User: What is the target?

Reply: It is a DUF1398 domain-containing protein from Alphaproteobacteria, possibly a single domain of the full protein. The binder is a nanobody.

User: Here is the target sequence: MTEEQKAVALACLRGAEDDSIAFPDGVGRLLAAGFERYAIDYARATAFYYLPSGESVELSANRIDAVIGERLDVIALRAAITEAQANGPDYSYARFSMKAMTAGCAGYLVSFSGRRALYWGRTGETHVEHFPD

And the starting nanobody: QVQLQESGGGSVQAGGSLKLSCAASGRSISRLVIGWFRQAPGQDREFVATITPGGITYYADSVKGRFTISRDNAKNTGYLQMNSLKPEDTAVYYCAATGLLFGGDDDGYPYWGQGTQVTVSS

Predicted structure:
Amino acid sequence: MTEEQKAVALACLRGAEDDSIAFPDGVGRLLAAGFERYAIDYARATAFYYLPSGESVELSANRIDAVIGERLDVIALRAAITEAQANGPDYSYARFSMKAMTAGCAGYLVSFSGRRALYWGRTGETHVEHFPD
Amino acid sequence: QVQLQESGGGSVQAGGSLKLSCAASGRSISRLVIGWFRQAPGQDREFVATITPGGITYYADSVKGRFTISRDNAKNTGYLQMNSLKPEDTAVYYCAATGLLFGGDDDGYPYWGQGTQVTVSS
């Protein structure tokens, strides 16, 4: 993995965390740099960015001050996703993350090759959001 | 809240061009993806094109090379330039906006315009 690719991953992570880069633009930059997927682990406050080769980089993410619910509440999780889609004046990545965690989301993976986001909980329960065709 | 209003639709002969506009009001679109969808009578609504806040574009295969999506954040407006139009492009064209790319089909877009008719005669 080149230093340029690592710099793109870091810039996208920090831009998401301070709401300076919209999620769709972060996806576009990661794709252009050759990444195939990335993942967030809330308990570890860590982000992972993967190339198709299997190479990866691990970055420290901001810790979200919320408890991860014991079970995955898909209704509550989808409500948080709906708020992100609306991007209202109170929306932020941190607020989305707090709501997702309270709904039982322990982490998520965004796969560009798979055209989906996978949210997973502490019990192994999952919820998949597919990208529009 | 965002209100979207399409304009620029109409009738044109095959091979012609039209430019659609999507004027937004209520708030800035600077953080939103702008999408264009279309629906022909008796058919499901289909994706046409999207443009991100940062200007990254995606197109349906059926329109690649013929349609160009763009945006002007200062004017709070999105555009769809449609060239080399075919009778198959006849549909109601809808502008939509979202803060997120995924969420499946048109249910990932909370904001929609009322649509503008495009008719391409052979």

Where does it sit?

Reply: All structures and outcomes here are computed, not measured in a laboratory. Numbering runs sequentially along each chain, without an antibody scheme. The nanobody covers two helical stretches of the target, around F23–G28 and A84–A86, plus nearby strands and loops. CDR1 meets target N87, CDR2 meets P24 and D25, and CDR3 reaches from Q85 across F23 to F131. Each candidate is compared with the incumbent, the best design so far.

User: How is binding affected by L100Y and L101R in CDR3?

Reply: Very negatively, the predictions say. Binder L100 rests against target F23, A84 and Q85, and L101 against P24. The candidate has no reliable pose. A hydroxyl and a charge may suit this largely nonpolar patch poorly, but their effects can't be separated. The starting design stays.

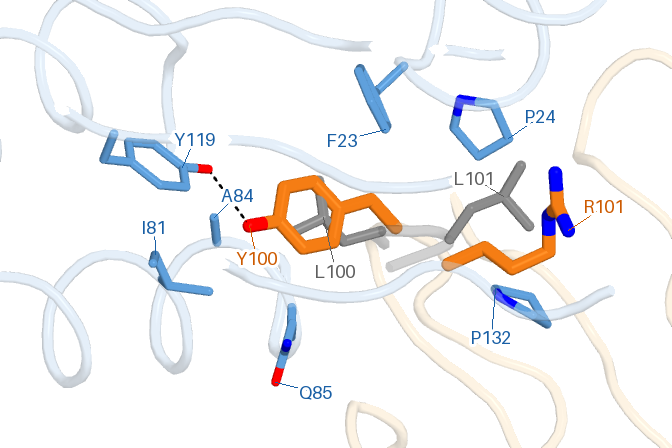
L100Y and L101R near target F23, P24, A84 and Q85, with old side chains gray, new ones orange and target residues blue. These views use one predicted model apiece and draw its polar contacts as dashes; the discussion ignores those that don't recur across predictions.

User: Rank R31Y in CDR1 plus G54N in CDR2 against the incumbent.

Reply: The incumbent is predicted to bind far more strongly. Binder R31 only grazes target A22 and N87, while G54's backbone hydrogen-bonds to D25. The candidate cannot be placed with confidence. Glycine allows backbone shapes that other residues resist, so losing it might disturb that bond.

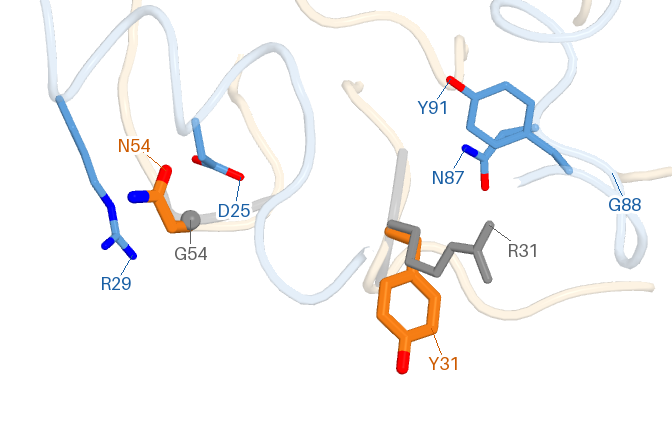
R31Y and G54N overlaid on the earlier pose, near target D25 and N87.

User: Does the candidate with L101T and P110Y, both in CDR3, lose affinity?

Reply: No, it gains predicted affinity and becomes the incumbent. Binder Y110 keeps proline's contacts with target Q85 and A86 and adds T82, while T101 only brushes P24 and P132, loosening leucine's hold on P24. Binder D105 gains contact with P132, though G103 loses its backbone bond to H130. The tyrosine's broader coverage of the helix is a plausible benefit, but it isn't isolated.

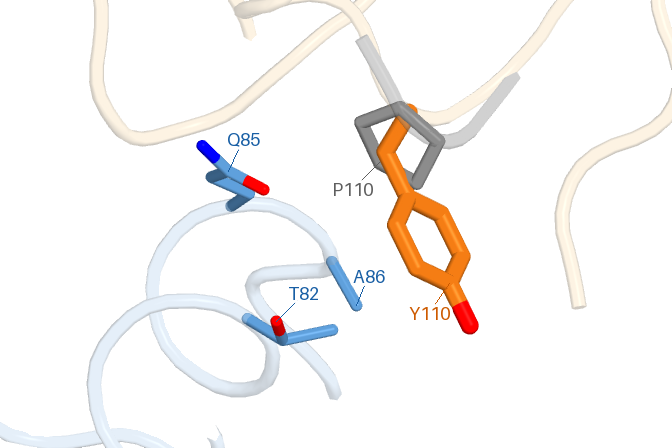
P110Y beside target T82, Q85 and A86.

User: Compare the incumbent with P53Y and Y58K, in and beside CDR2, plus G108P in CDR3. Which binds more tightly?

Reply: The incumbent, by a wide predicted margin. Binder P53 lies against target A22, while Y58 and G108 merely skim G28 and Q85, respectively. No dependable pose emerges. Removing one proline and introducing another could reshape both loops.

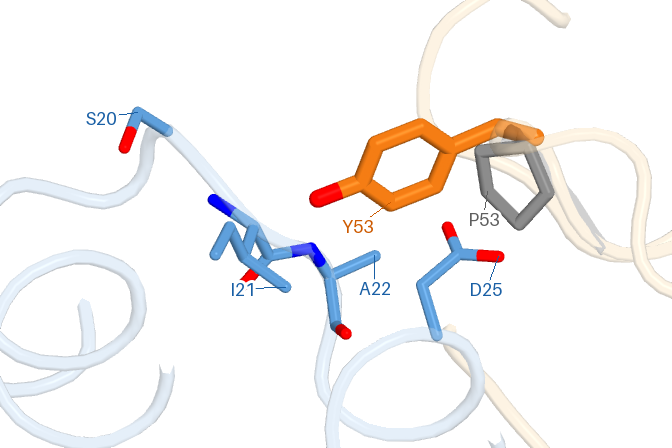
P53Y overlaid on the earlier pose, near target I21, A22 and D25.

User: What do G99Y and T101W in CDR3 do to binding?

Reply: They weaken it in the predictions, so neither is kept. Binder G99 offers just a backbone bond to target Q85. Y99 retains it, bonds to F23's backbone and spreads over A22–P24, A84, Q85, N87 and Y91. W101 meets V27 instead of grazing P24 and P132. The pose shifts, and binder T52 loses its packing with P24, but the contacts don't readily explain the decline.

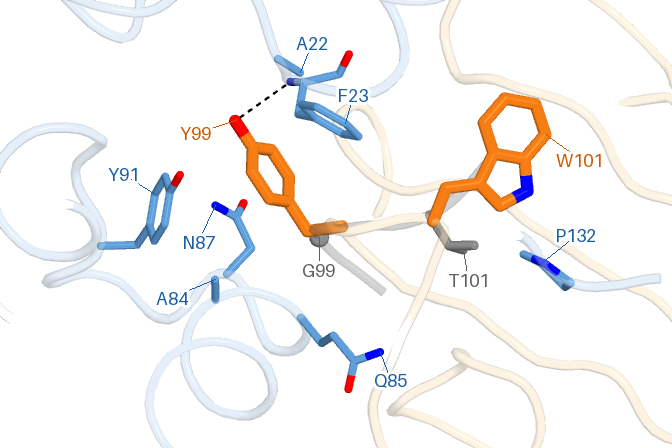
G99Y and T101W with target A22, F23, Q85, Y91 and P132.

User: How does P53Q in CDR2, with F102Q and G103K in CDR3, rank against the incumbent?

Reply: The incumbent appears far stronger in the predictions. Binder F102 nestles against target F23, V27 and F131, P53 contacts A22, and G103 lightly touches P132. The candidate finds no convincing pose. Trading an aromatic ring for a polar amide probably sacrifices hydrophobic packing, though the other replacements may contribute.

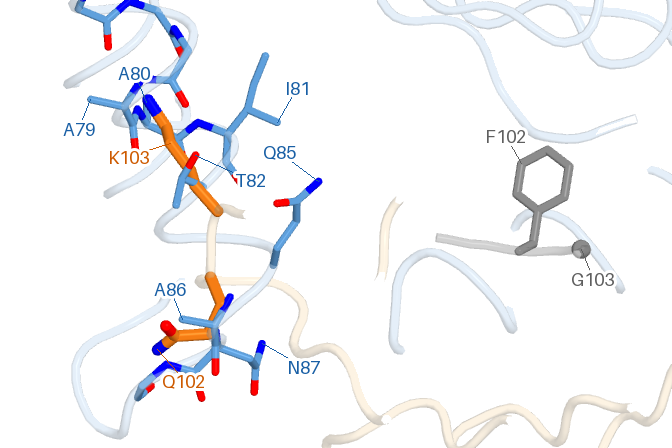
F102Q and G103K overlaid on the earlier pose, with target I81, T82 and Q85.

User: Does G99R with G103E, both in CDR3, cost affinity?

Reply: Yes, much predicted affinity is lost. Binder G99's backbone bond to target Q85 and G103's slight contact with P132 give way to an uncertain pose. Both flexible glycines become charged residues, which are costly to bury without partners.

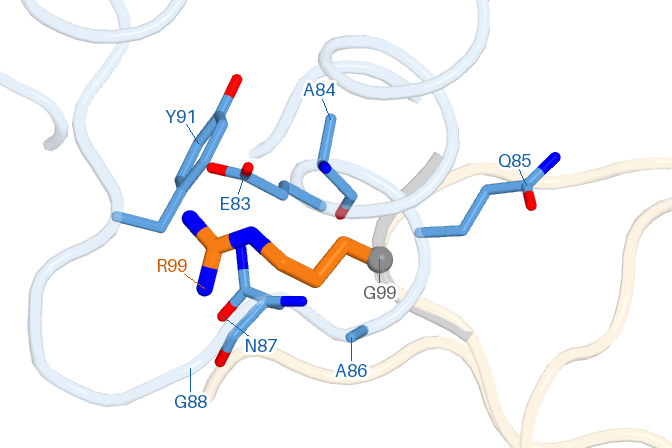
G99R overlaid on the earlier pose, near target A84, Q85 and Y91.

User: Which binds more tightly, the incumbent or a CDR3 candidate with G99R and Y110F?

Reply: The incumbent, by far, according to the predictions. Binder G99 bonds to target Q85 and Y110 covers T82, Q85 and A86, whereas the candidate has no trustworthy pose. Y110F removes only a hydroxyl, so suspicion falls on the arginine shared with the previous candidate, although it is never tested alone.

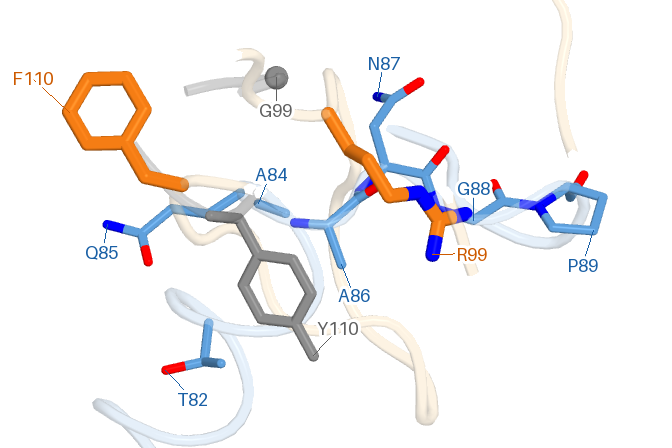
G99R and Y110F overlaid on the earlier pose, near target T82, Q85 and A86.

User: How is binding affected by G54E in CDR2 and G103L in CDR3?

Reply: Predicted binding falls sharply. Binder G54 bonds through its backbone to target D25, and G103 grazes P132. The candidate's placement is unresolved. Glutamate could repel D25, but the neutral asparagine also appeared in a losing candidate, so a need for glycine fits both more simply.

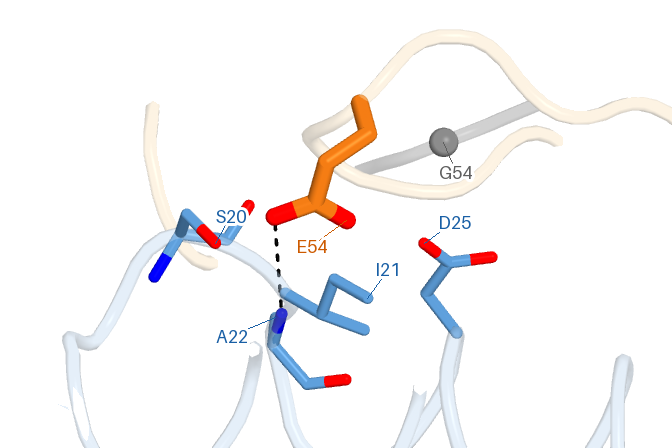
G54E near target A22 and D25.

User: Rank T101W plus G104N, both in CDR3, against the incumbent.

Reply: The candidate is predicted to be stronger, and both replacements carry forward. Binder W101 packs against target P24, which threonine hardly reached. Where G104 brushed P132, N104 bonds through its backbone to E129 and also bonds to H130's backbone. Binder F102 gains A117, E129 and a backbone bond to Q85 while leaving V27. The loop seems better secured, but T101W also featured in a weaker candidate, so its value may depend on its neighbors.

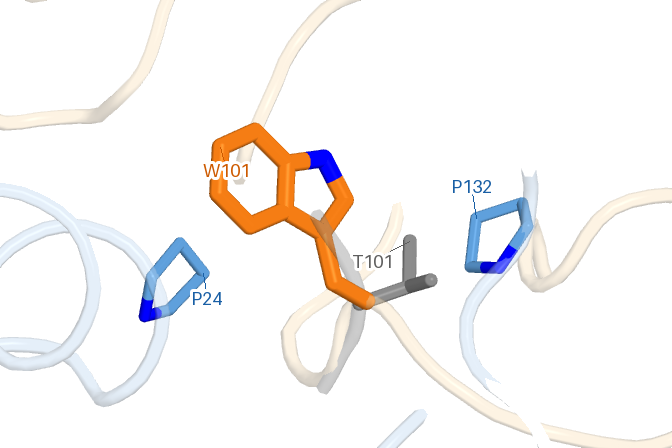
T101W beside target P24 and P132.

User: Does Y58L beside CDR2, with L100A in CDR3, lose affinity?

Reply: Yes, the predicted loss is large, with no credible pose. Binder Y58 scarcely meets target G28, but L100 fits against F23, A84 and Q85. Alanine probably leaves that hydrophobic space underfilled, though Y58L could matter too.

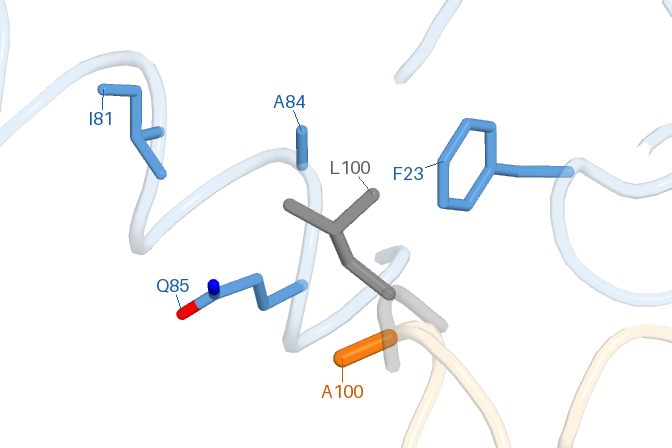
L100A among target F23, I81, A84 and Q85.

User: Compare T52L in CDR2, plus G99Y and D106Y in CDR3, with the incumbent. Which is tighter?

Reply: The candidate is predicted to be tighter and takes over. Binder L52 keeps threonine's contact with target P24 but gives up its hydrogen bond to D25. Y99 preserves glycine's backbone bond to Q85, adds one to F23's backbone and lies across A22–P24, Q85, N87 and Y91. Y106 meets F131, where aspartate had no lasting contact. The pose shifts, and binder R31 now bonds to D19's backbone. Y99 and W101 lost together earlier, so the surrounding replacements seem to determine whether their bulk pays off.

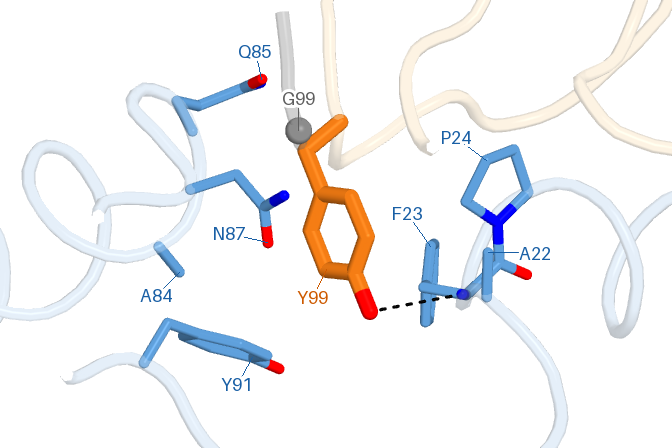
G99Y among target A22, F23, P24, Q85, N87 and Y91.

User: What happens to binding with R31Y in CDR1 and F102V in CDR3?

Reply: It is predicted to suffer badly, and the pose becomes uncertain. Binder R31 bonds to target D19's backbone and contacts A22, while F102 sits against target F23, V110 and F131. Valine is hydrophobic but may be too short to span those residues, and tyrosine may not reproduce arginine's bond.

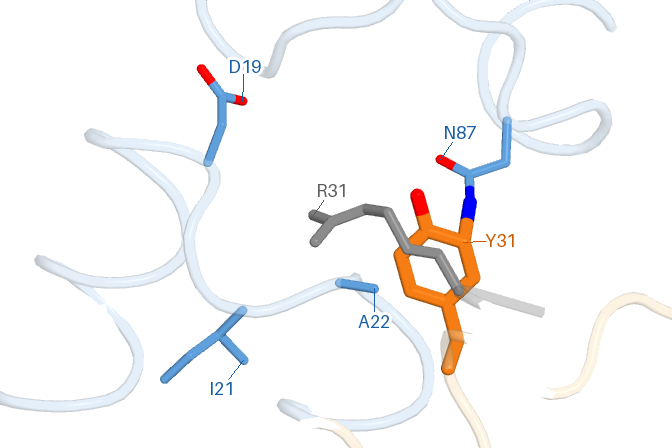
R31Y near target D19, A22 and N87.

User: Where do L32F and V33I in CDR1, with P53L in CDR2, rank?

Reply: Far below the incumbent in predicted binding. Binder L32 contacts target N87, V33 contacts P24, and P53 lies on P24 and D25. No pose is well supported. All three replacements add bulk, which suggests crowding, though none is isolated.

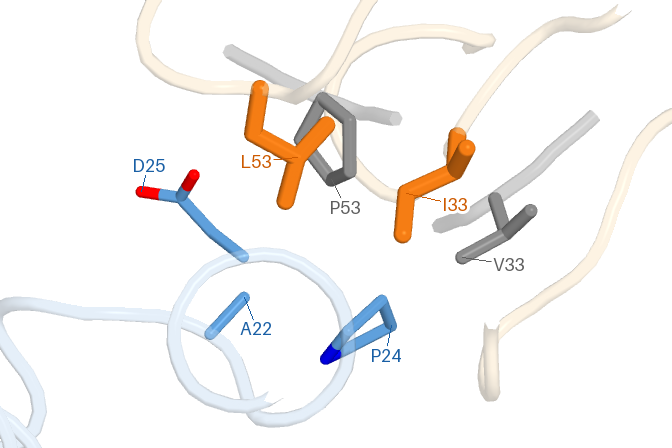
P53L and V33I near target A22, P24 and D25.

User: Does L32H in CDR1, with Y99S and D105E in CDR3, give up affinity?

Reply: Yes, a great deal of predicted affinity. Binder S99 bonds to the backbones of target A84 and Q85 but abandons tyrosine's packing on A22–P24, N87 and Y91. H32 only skims Q85–N87, where leucine packed against N87. E105 keeps the charge yet loses D105's salt bridge to target R115. The lost aromatic surface is a likely contributor, among several.

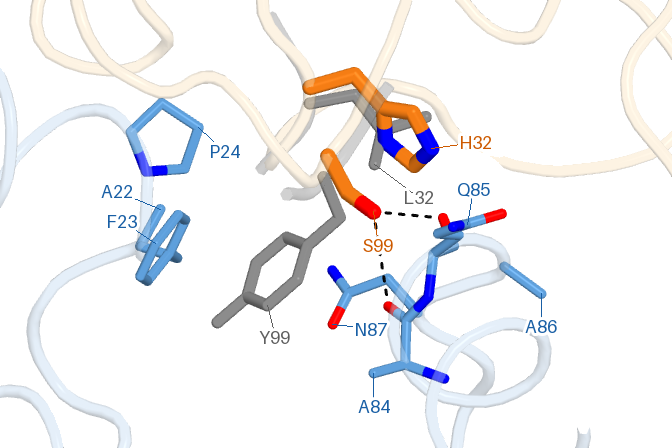
Y99S and L32H with target F23, A84, Q85 and N87.

User: Which binds more tightly, the incumbent or the CDR3 candidate with L100F and D107Y?

Reply: The candidate, in the predictions, so it becomes the incumbent. Binder F100 retains leucine's contacts with target F23, A84 and Q85 and reaches further, to I81 and F96. Y107 packs against F131, where aspartate touched P132. Binder F102 moves from F131 toward R115 and R116, and D105's salt bridge disappears. Fuller hydrophobic packing plausibly outweighs that loss. Tyrosine at 100 appeared in a much weaker candidate, perhaps because of its hydroxyl or the accompanying L101R.

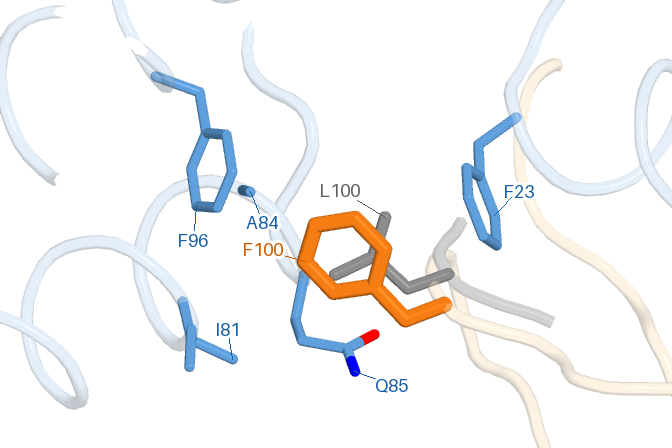
L100F among target F23, I81, A84, Q85 and F96.

User: How is binding affected by R27I in CDR1, P53H in CDR2 and T98L in CDR3?

Reply: Very negatively, as modelled, with no reliable pose. Binder R27 rests on target A86, P53 on P24 and D25, and T98 hydrogen-bonds to Q85. Leucine lacks threonine's hydroxyl, and histidine lacks proline's compact, rigid ring. Either change could hurt, as could R27I.

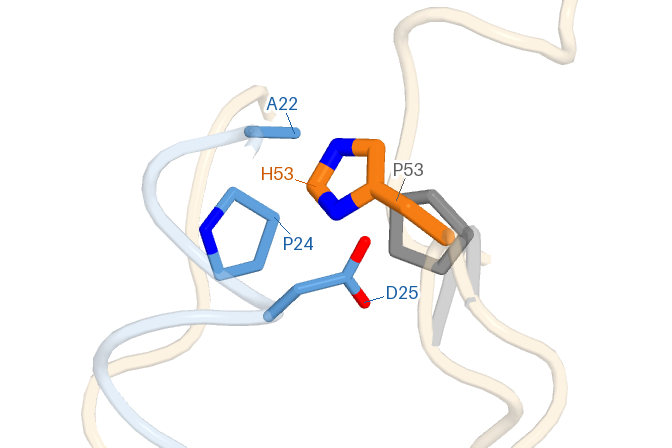
P53H overlaid on the earlier pose, near target A22, P24 and D25.

User: Rank G103L, Y106R and Y110R, all in CDR3, against the incumbent.

Reply: The incumbent is predicted to bind far more strongly. Binder G103 grazes target V27 and L31, Y106 packs against R115, and Y110 against T82 and Q85. The candidate cannot be positioned with confidence. Two aromatic rings are lost, and R106 might repel target R115.

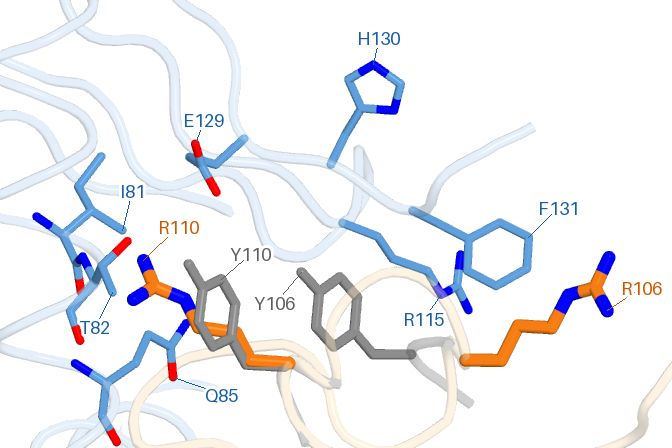
Y110R and Y106R overlaid on the earlier pose, near target T82, Q85, R115 and F131.

User: Which design comes out best overall?

Reply: The one formed by adding L100F and D107Y. It has a confidently modelled interface and is predicted to bind far better than the start. It carries T52L, G99Y, L100F, L101W, G104N, D106Y, D107Y and P110Y.

Its sequence is: QVQLQESGGGSVQAGGSLKLSCAASGRSISRLVIGWFRQAPGQDREFVATILPGGITYYADSVKGRFTISRDNAKNTGYLQMNSLKPEDTAVYYCAATYFWFGNDYYGYYYWGQGTQVTVSS

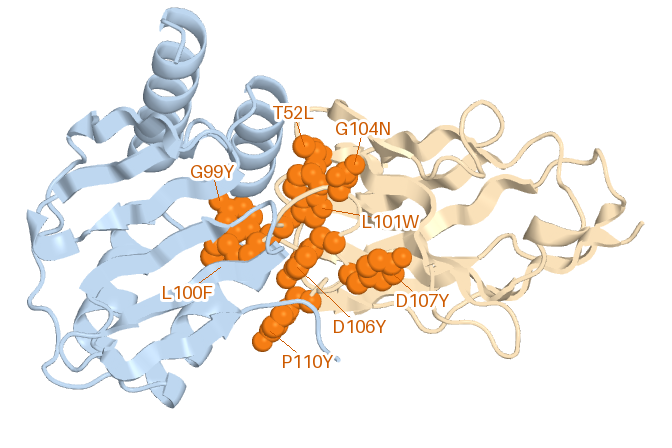
The whole final complex, with the target pale blue, the binder pale orange and side chains that differ from the start as orange spheres.

User: What does this target want from a binder?

Reply: The predictions favor an aromatic CDR3 gathered around target F23 and P24. Binder Y99 bridges those residues to Q85, N87 and Y91. F100 fills the space by I81 and F96, W101 covers P24, V27 and L31, and F102 extends from F23 to target V110 and R115–A117. At the edges, binder tyrosines at 106, 107 and 110 cover R115, F131 and T82, respectively.

Hydrogen bonds complete the predicted fit: binder R31 to target D19 and N87, G54 to D25, positions 98–100 to Q85, and Y111 to A86.

The predictions favor keeping the binder's P53, G54, F102 and G103, since every candidate replacing any of them fares far worse. They also argue against adding charge at 99–103 or shrinking the side chains at 99, 100 and 102. Because the replacements always come in combinations, these are patterns rather than proven effects of single residues.